A glutamate on a helix near the C-terminus of the target, a VOC family protein, placed a negative charge beside a site made largely of strands and proline-rich loops. The starting design, an 85-residue minibinder, met this site mainly through its second and third helices.

Target sequence: MTIAAPIFTDALQVAVIVRDLDAAVRRYTHEYGVGPWAILEFNPDTVSDMVIDDAPASYAMRLAVANIGRLQIELIEPLDDTSIYAKHLAEHGQGLHHVALAVDDYSRAEQALRAKGHRIIMGGNHNGVTYSYFSTDDDLGFPVELYSAPPRGKPDAVYPPEAELGGT

Starting binder sequence: MKLTEELKEEVKKLAEKYQFYMGNFMFYLIDYGNADYLLWFVKRGIESNKEYAKRYGEDSPEHKEMLKEFEKLKKNLEEHIKKNK

This is the structural model for those sequences.
């Protein structure tokens, strides 16, 4: 059999749903040495074009990102009961949720996933970057997240506090 | 310590060029604009990539040039912080 042409070009992020973001960030930092963290708030004031199941919706979360090597770890605390993150908490508790994968062309990758029968189960646009979660659970074991471009923007906060960086 | 616009531009170019090795996270620290956080991340990134190369035998010209450029950035950040303390 022939191997299909690649859709995904890299693994960018693994995301974990947590109940208390601040406690999780402190634990990862002080007990496991993971950091620094960029902390952001996603809500209808900071994200445009929010969708759930391909329809306009509103949701909110706090998130923190840091690297382990070149792989990003994302911690997400849902701030409502409507998002796919909130559903995860309700059904599974805290835990691994999705993987963000890199693609060469977002539109082409979206079309490829839709041609396989997948839909966008959640998404939005933050600082000009579209993020979309696809219904790839049954095929791949997790929702795939795609970005239209590398995510960016000034974090709302960074952890640990600057005083703790050990600068001399 | 605040990043100068010149340093931000230098760092942004390296982050875009070497995203495979350092990931997307640098863009958040560039936008945050604090040289001490950026230096801390760059130091850890250099060490992580050196350890990867040692463990898995990575020796491509691109990997070597990436390390060389980030070592240079590290020194520029250290000088910037030192001059302004």
């Amino acid at each position: 059999m022939t191997i299909a042409a690649p859709i995904f070009t890299d693994a960018l992020q693994v995301a974990v749903i947590v109940r208390d973001l601040d406690a999780a960030v402190r634990r990862y930092t002080h007990e496991y040495g993971v950091g620094p963290w960029a902390i952001l708030e996603f809500n209808p004031d900071t994200v445009s074009d929010m969708v759930i199941d391909d329809a306009p919706a509103s949701y909110a979360m706090r998130l923190a990102v840091a690297n382990i090597g070149r792989l990003q770890i994302e911690l997400i605390e849902p701030l409502d009961d409507t998002s796919i993150y909130a559903k995860h908490l309700a059904e599974h508790g805290q835990g691994l949720h999705h993987v963000a994968l890199a693609v060469d062309d977002y539109s082409r990758a979206e079309q490829a996933l839709r041609a396989k029968g997948h839909r966008i189960i959640m998404g939005g646009n933050h600082n000009g970057v579209t993020y979309s979660y696809f219904s790839t659970d049954d095929d791949l074991g997790f929702p795939v997240e795609l970005y239209s471009a590398p995510p960016r923007g000034k974090p709302d906060a960074v952890y640990p506090p600057e005083a703790e960086l050990g600068g001399t | 310590m605040k990043l100068t616009e010149e340093l931000k531009e230098e760092v942004k170019k390296l982050a875009e060029k070497y995203q495979f090795y350092m990931g997307n996270f640098m863009f958040y620290l560039i936008d945050y604009g604090n040289a001490d956080y950026l230096l801390w991340f760059v130091k850890r990134g250099i060490e992580s990539n050196k350890e990867y190369a040692k463990r898995y035998g990575e020796d491509s010209p691109e990997h070597k040039e990436m390390l060389k450029e980030f070592e240079k950035l590290k020194k520029n950040l250290e000088e910037h912080i030192k001059k302004n303390k």

All structures and binding outcomes here were computed, and none was measured in an assay. Each variant carried replacements in the binder and was compared with its parent, the best design up to that point.

## Variant 1: p.Tyr37Arg

The p.Tyr37Arg replacement was judged a large loss for predicted binding. On helix 3, the tyrosine had rested against target Val158, Glu162 and Leu165 and hydrogen-bonded to the backbone of Pro160 and Glu162. Arginine kept similar neighbours but bonded to the backbone of Val158 and Pro160, while binder Met22 lost its backbone hydrogen bond to target Asn67. The aromatic ring may have supplied a fit that a flexible, charged chain could not.

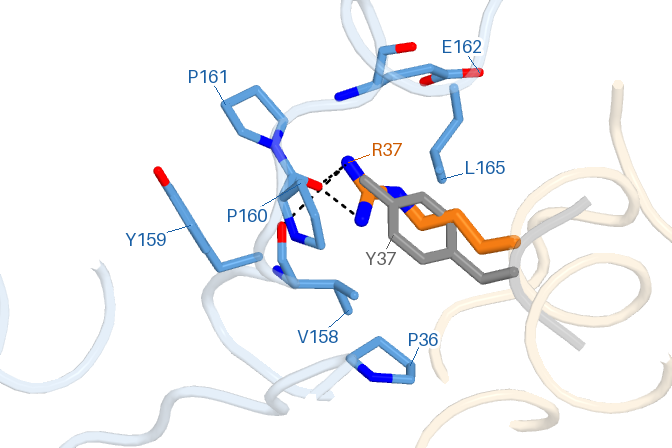
p.Tyr37Arg, with the old side chain gray, the new one orange and target residues, including Val158, Pro160 and Glu162, blue. Here and below, any dashes link polar atoms that lie close in one sampled model; only those that persist from model to model count as bonds in the text.

## Variant 2: p.Asn24Leu

In the prediction, p.Asn24Leu rendered the binder neither more nor less potent. The helix 2 asparagine had only grazed target Pro150 and Pro151, whereas leucine settled against both and reached target Leu12 and Gln72. Binder Asp31 lost contact with target Lys154. The added nonpolar contact brought no evident benefit, and asparagine was retained.

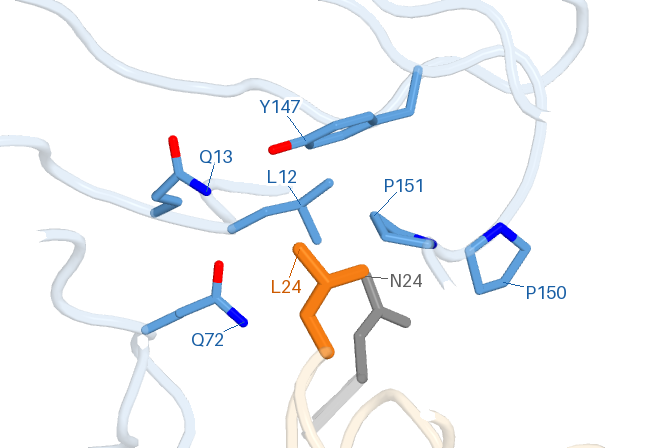
p.Asn24Leu among target Leu12, Gln72, Pro150 and Pro151.

## Variant 3: p.Tyr28Ile

Compared with the parent, the binder carrying p.Tyr28Ile showed a loss of predicted affinity. From helix 2, tyrosine had spanned target strand residues Ala38, Leu40 and Val65 and loop residues Pro151, Arg152 and Pro155. Isoleucine kept only Pro155, suggesting that its short, branched chain lacked the reach. Hydrogen bonds from binder Met22 to target Asn67 and from binder Arg44 to target Gly35 also disappeared.

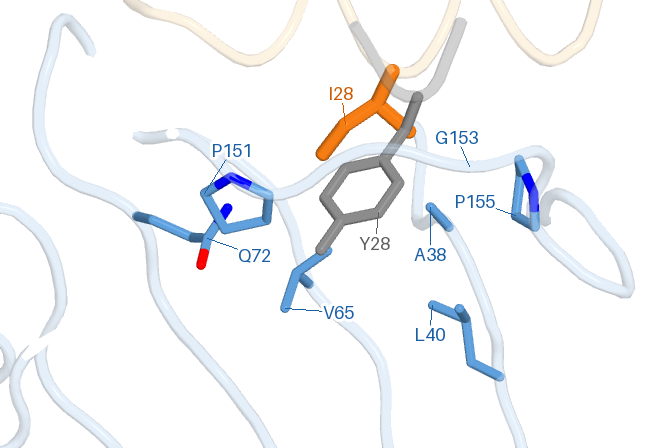
p.Tyr28Ile with target Ala38, Leu40, Val65 and Pro155.

## Variant 4: p.Asp36Glu

The computed consequence of p.Asp36Glu was preserved binding. The helix 3 aspartate had sat near the like charge of target Glu162. The longer glutamate touched that residue but remained negative, so any repulsion presumably persisted. The parent was unchanged.

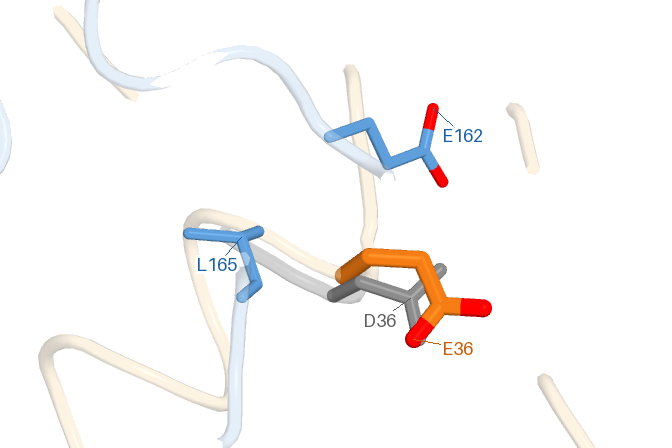
p.Asp36Glu beside target Glu162 and Leu165.

## Variant 5: p.Tyr28Trp

With p.Tyr28Trp in place, the binder roughly matched the parent in predicted binding. Tryptophan kept the tyrosine's contacts and added target His126 and Gly153. Binder Tyr32 gained target Ala157, but binder Asp31 and Arg44 lost their respective links to target Lys154 and Gly35. The larger ring appeared to fit without advantage and was not adopted.

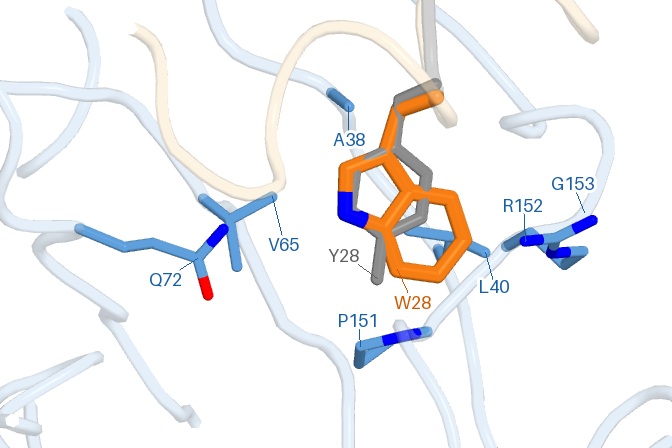
p.Tyr28Trp with target Ala38, Leu40, Val65 and Arg152.

## Variant 6: p.Phe27Ala and p.Tyr28Ile

Together, p.Phe27Ala and p.Tyr28Ile amounted to a large loss for modelled binding. They removed adjacent helix 2 rings, one lying against target Pro150 and the other bridging the target's strands and loop. The binder could not be placed reliably, so its new contacts were unknown. The loss exceeded that of p.Tyr28Ile alone, suggesting that Phe27 contributed, at least once the tyrosine was absent.

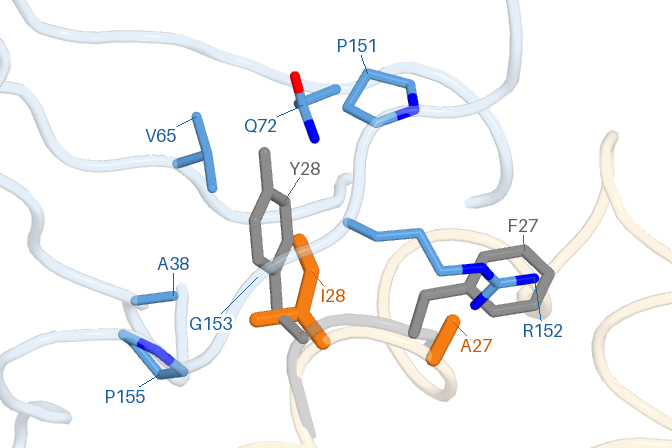
p.Phe27Ala and p.Tyr28Ile with target Ala38, Val65, Pro151 and Arg152.

## Variant 7: p.Tyr32Asn

The p.Tyr32Asn replacement was predicted to render the binder far less potent. This helix 2 tyrosine had leaned on target Pro155 and Val158, a nonpolar patch that a short, polar asparagine would probably cover poorly. No dependable binding arrangement emerged against which to check that explanation.

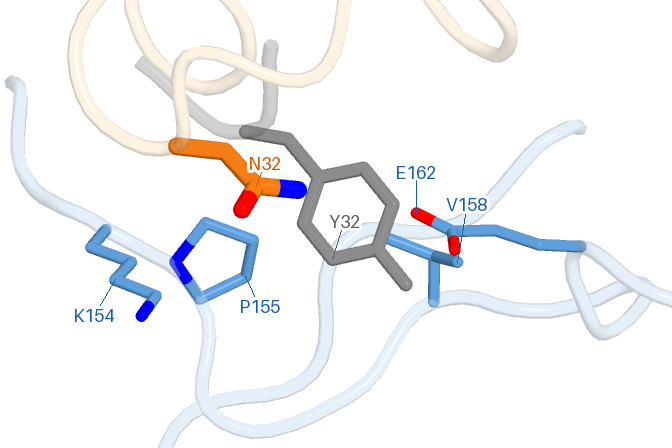
p.Tyr32Asn with target Lys154, Pro155, Val158 and Glu162.

## Variant 8: p.Tyr28Pro and p.Tyr37Glu

Relative to the parent, the binder carrying p.Tyr28Pro and p.Tyr37Glu showed a large loss of computed affinity. Both well-connected tyrosines were gone, and the binder's position became uncertain. Proline could have distorted helix 2, and glutamate could have repelled target Glu162, but their effects could not be separated.

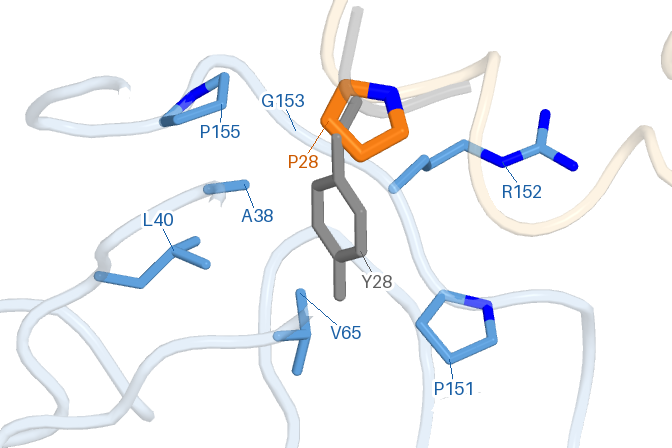
p.Tyr28Pro laid onto the earlier design's pose, with target Ala38, Leu40, Val65 and Pro151.

## Variant 9: p.Trp40Ala

The predicted consequence of p.Trp40Ala was strengthened binding. The helix 3 tryptophan had contacted target Pro36, Pro160 and Leu165, whereas alanine only brushed Leu165. Binder Asp36 gained contact with target Glu162, and binder Asp31 lost target Lys154. These contacts did not explain the gain, although the bulky ring may have hindered seating of the helix. This variant became the parent.

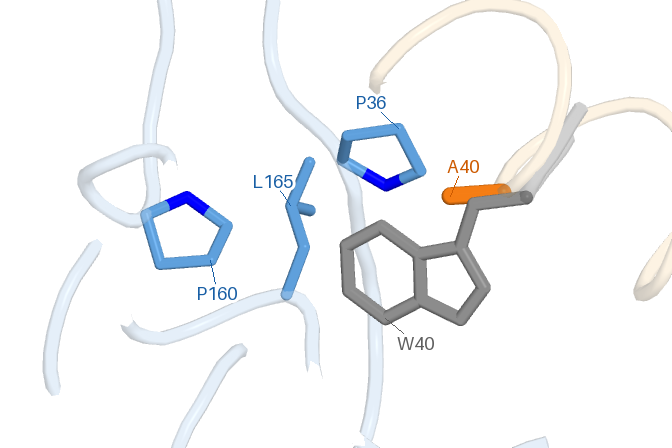
p.Trp40Ala facing target Pro36, Pro160 and Leu165.

## Variant 10: p.Ala40Ser

With p.Ala40Ser in place, the binder underperformed its new parent in modelled binding. Serine made only glancing contact with target Pro36, Leu165 and Thr168, much as alanine had with Leu165. The cost may have come from placing a hydroxyl by a largely nonpolar patch, or from serine's lower helix propensity.

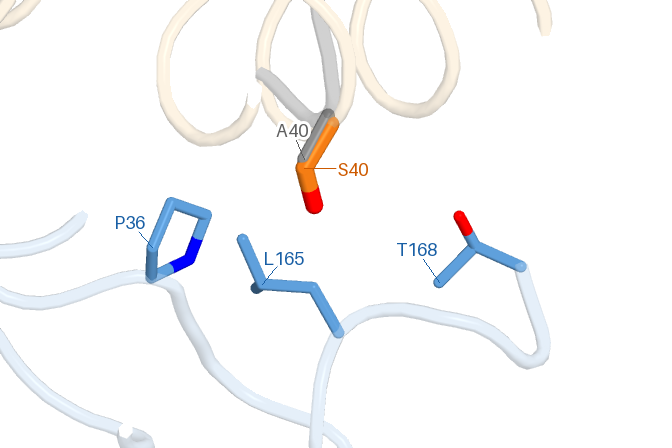
p.Ala40Ser near target Pro36, Leu165 and Thr168.

## Variant 11: p.Phe27Val

The p.Phe27Val replacement registered as a loss for predicted binding. In this parent, phenylalanine had only skimmed target Pro151. Valine contacted target Arg152, and binder Asp31 regained target Lys154. However, hydrogen bonds from binder Met22 and Asn49 to target Asn67 and Arg70, respectively, were lost, hinting at a shift in how the binder sat.

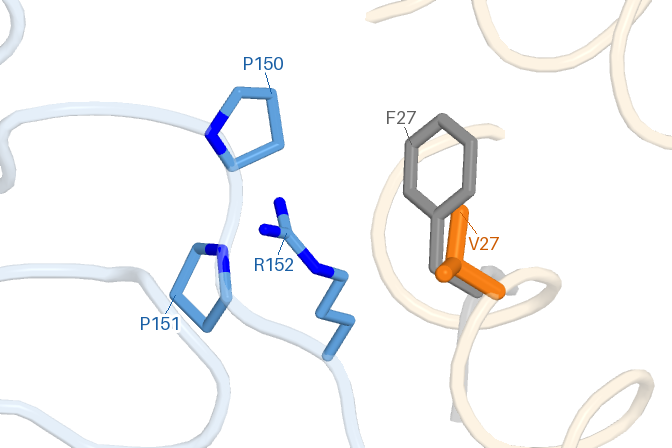
p.Phe27Val alongside target Pro150, Pro151 and Arg152.

## Variant 12: p.Lys12Leu and p.Asp36Leu

Combining p.Lys12Leu and p.Asp36Leu rendered the binder more potent in the prediction. On helix 1, Lys12 had made no stable target contact, and its replacement lightly touched target Arg152. Binder Leu36 lay against target Glu162 without the aspartate's like charge. Binder Phe20 gained target Asp10 and binder Asn24 gained target Pro151, while binder Tyr28 lost target Pro155. Relief of repulsion was a plausible cause, but neither replacement was tested alone. Both were carried forward.

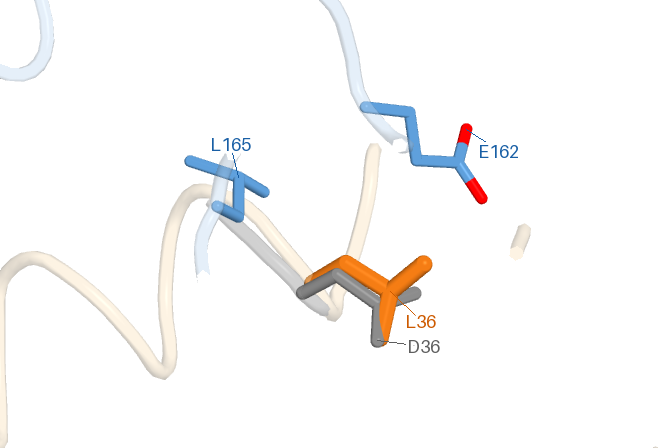
p.Asp36Leu next to target Glu162 and Leu165.

## Variant 13: p.Tyr28Trp

Against the updated parent, the binder carrying p.Tyr28Trp showed essentially no change in predicted affinity. Tryptophan gained target His126, Gly153 and Pro155 but gave up Val65, and binder Phe20 lost target Asp10. These exchanges appeared to balance, and tyrosine stayed.

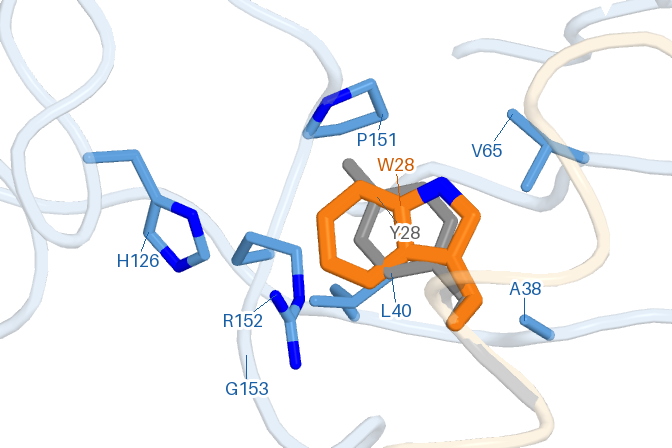
p.Tyr28Trp among target Ala38, Leu40, His126 and Pro151.

## Variant 14: p.Phe25Thr

The modelled consequence of p.Phe25Thr was stronger binding. The helix 2 phenylalanine had covered target Trp37, Ala38, Val65, Ala66 and Asn67. Threonine stayed against Val65 and Ala66 and hydrogen-bonded to target Asn67 and Gln72, whose amides probably suited a hydroxyl better than a ring. Binder Leu12, Tyr28 and Phe41 gained contact with target Arg152, Pro155 and Pro36, respectively, although binder Asn24 lost its hydrogen bond to target Gln72. This variant became the parent.

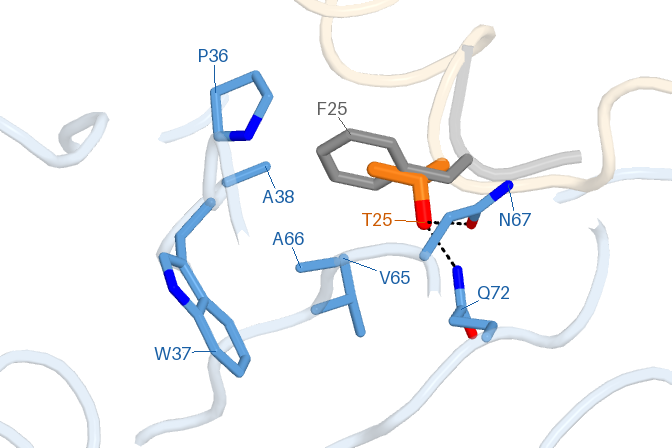
p.Phe25Thr with target Val65, Ala66, Asn67 and Gln72.

## Variant 15: p.Ala40Val

With p.Ala40Val in place, the binder was predicted to bind about as well as the parent. Valine rested against target Pro36 and Leu165, which alanine had scarcely reached. Taken with the tryptophan and serine results, this suggested that a small, nonpolar side chain mattered more here than extensive contact. Alanine was retained.

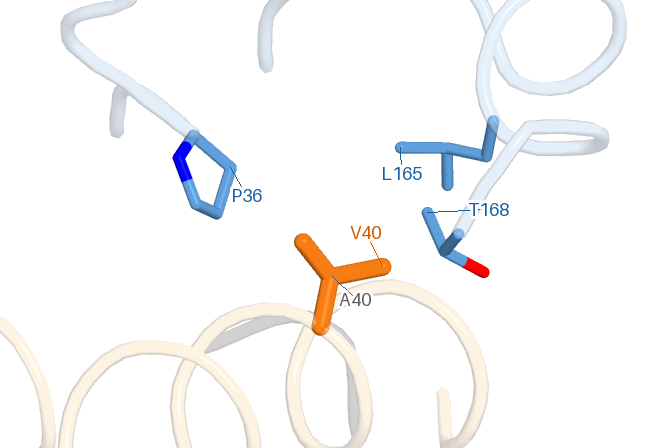
p.Ala40Val opposite target Pro36, Leu165 and Thr168.

## Variant 16: p.Tyr28Gln

The p.Tyr28Gln replacement was judged neutral for computed binding and was not adopted. Glutamine kept target Ala38, Val65 and Pro151 but lost Leu40, Arg152 and Pro155, while binder Phe20 gained target Leu12 and Ala102. A ring was thus dispensable in this parent, perhaps because glutamine, unlike isoleucine earlier, still reached the target's strands.

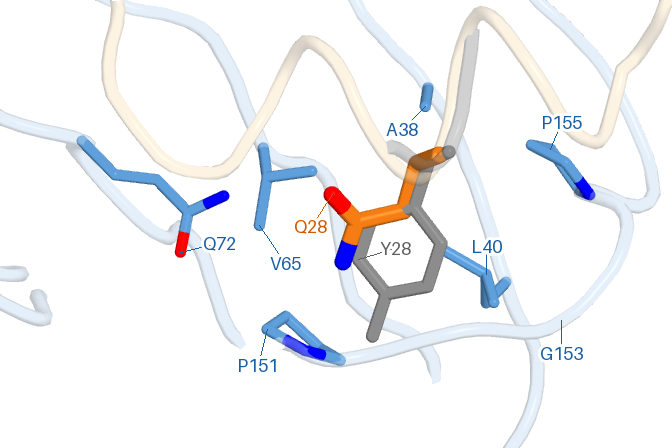
p.Tyr28Gln with target Ala38, Leu40, Val65 and Pro151.

## Best design and preferences of the target

Variant 14 was the best design overall, combining p.Lys12Leu, p.Phe25Thr, p.Asp36Leu and p.Trp40Ala. Its predicted binding was far better than that of the starting design, and its interface was modelled with confidence.

Final binder sequence: MKLTEELKEEVLKLAEKYQFYMGNTMFYLIDYGNALYLLAFVKRGIESNKEYAKRYGEDSPEHKEMLKEFEKLKKNLEEHIKKNK

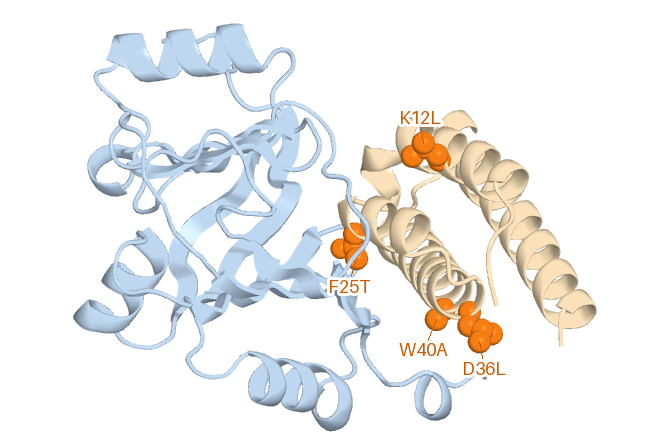
The whole final complex, with the target pale blue, the binder pale orange and side chains differing from the start as orange spheres.

The predictions favored an interface carried by binder helices 2 and 3, with Tyr32 and Tyr37 lying along the target stretch from Pro155 to Leu165. At binder position 28, they favored a side chain able to reach target Ala38 and Pro151, as tyrosine, tryptophan and glutamine did. They preferred threonine at position 25, within hydrogen-bonding range of target Asn67 and Gln72, phenylalanine at position 27, and a small nonpolar residue at position 40. Leucines at binder positions 12 and 36 were favored as a pair, the latter removing a negative charge beside target Glu162.

The predictions disfavored arginine at binder position 37, asparagine at 32, isoleucine at 28, smaller side chains at 27, and tryptophan or serine at 40. Proline at 28 with glutamate at 37 was also strongly disfavored. Added contact alone was a poor guide, since larger side chains at positions 24, 28 and 40 touched more of the target without improving predicted binding.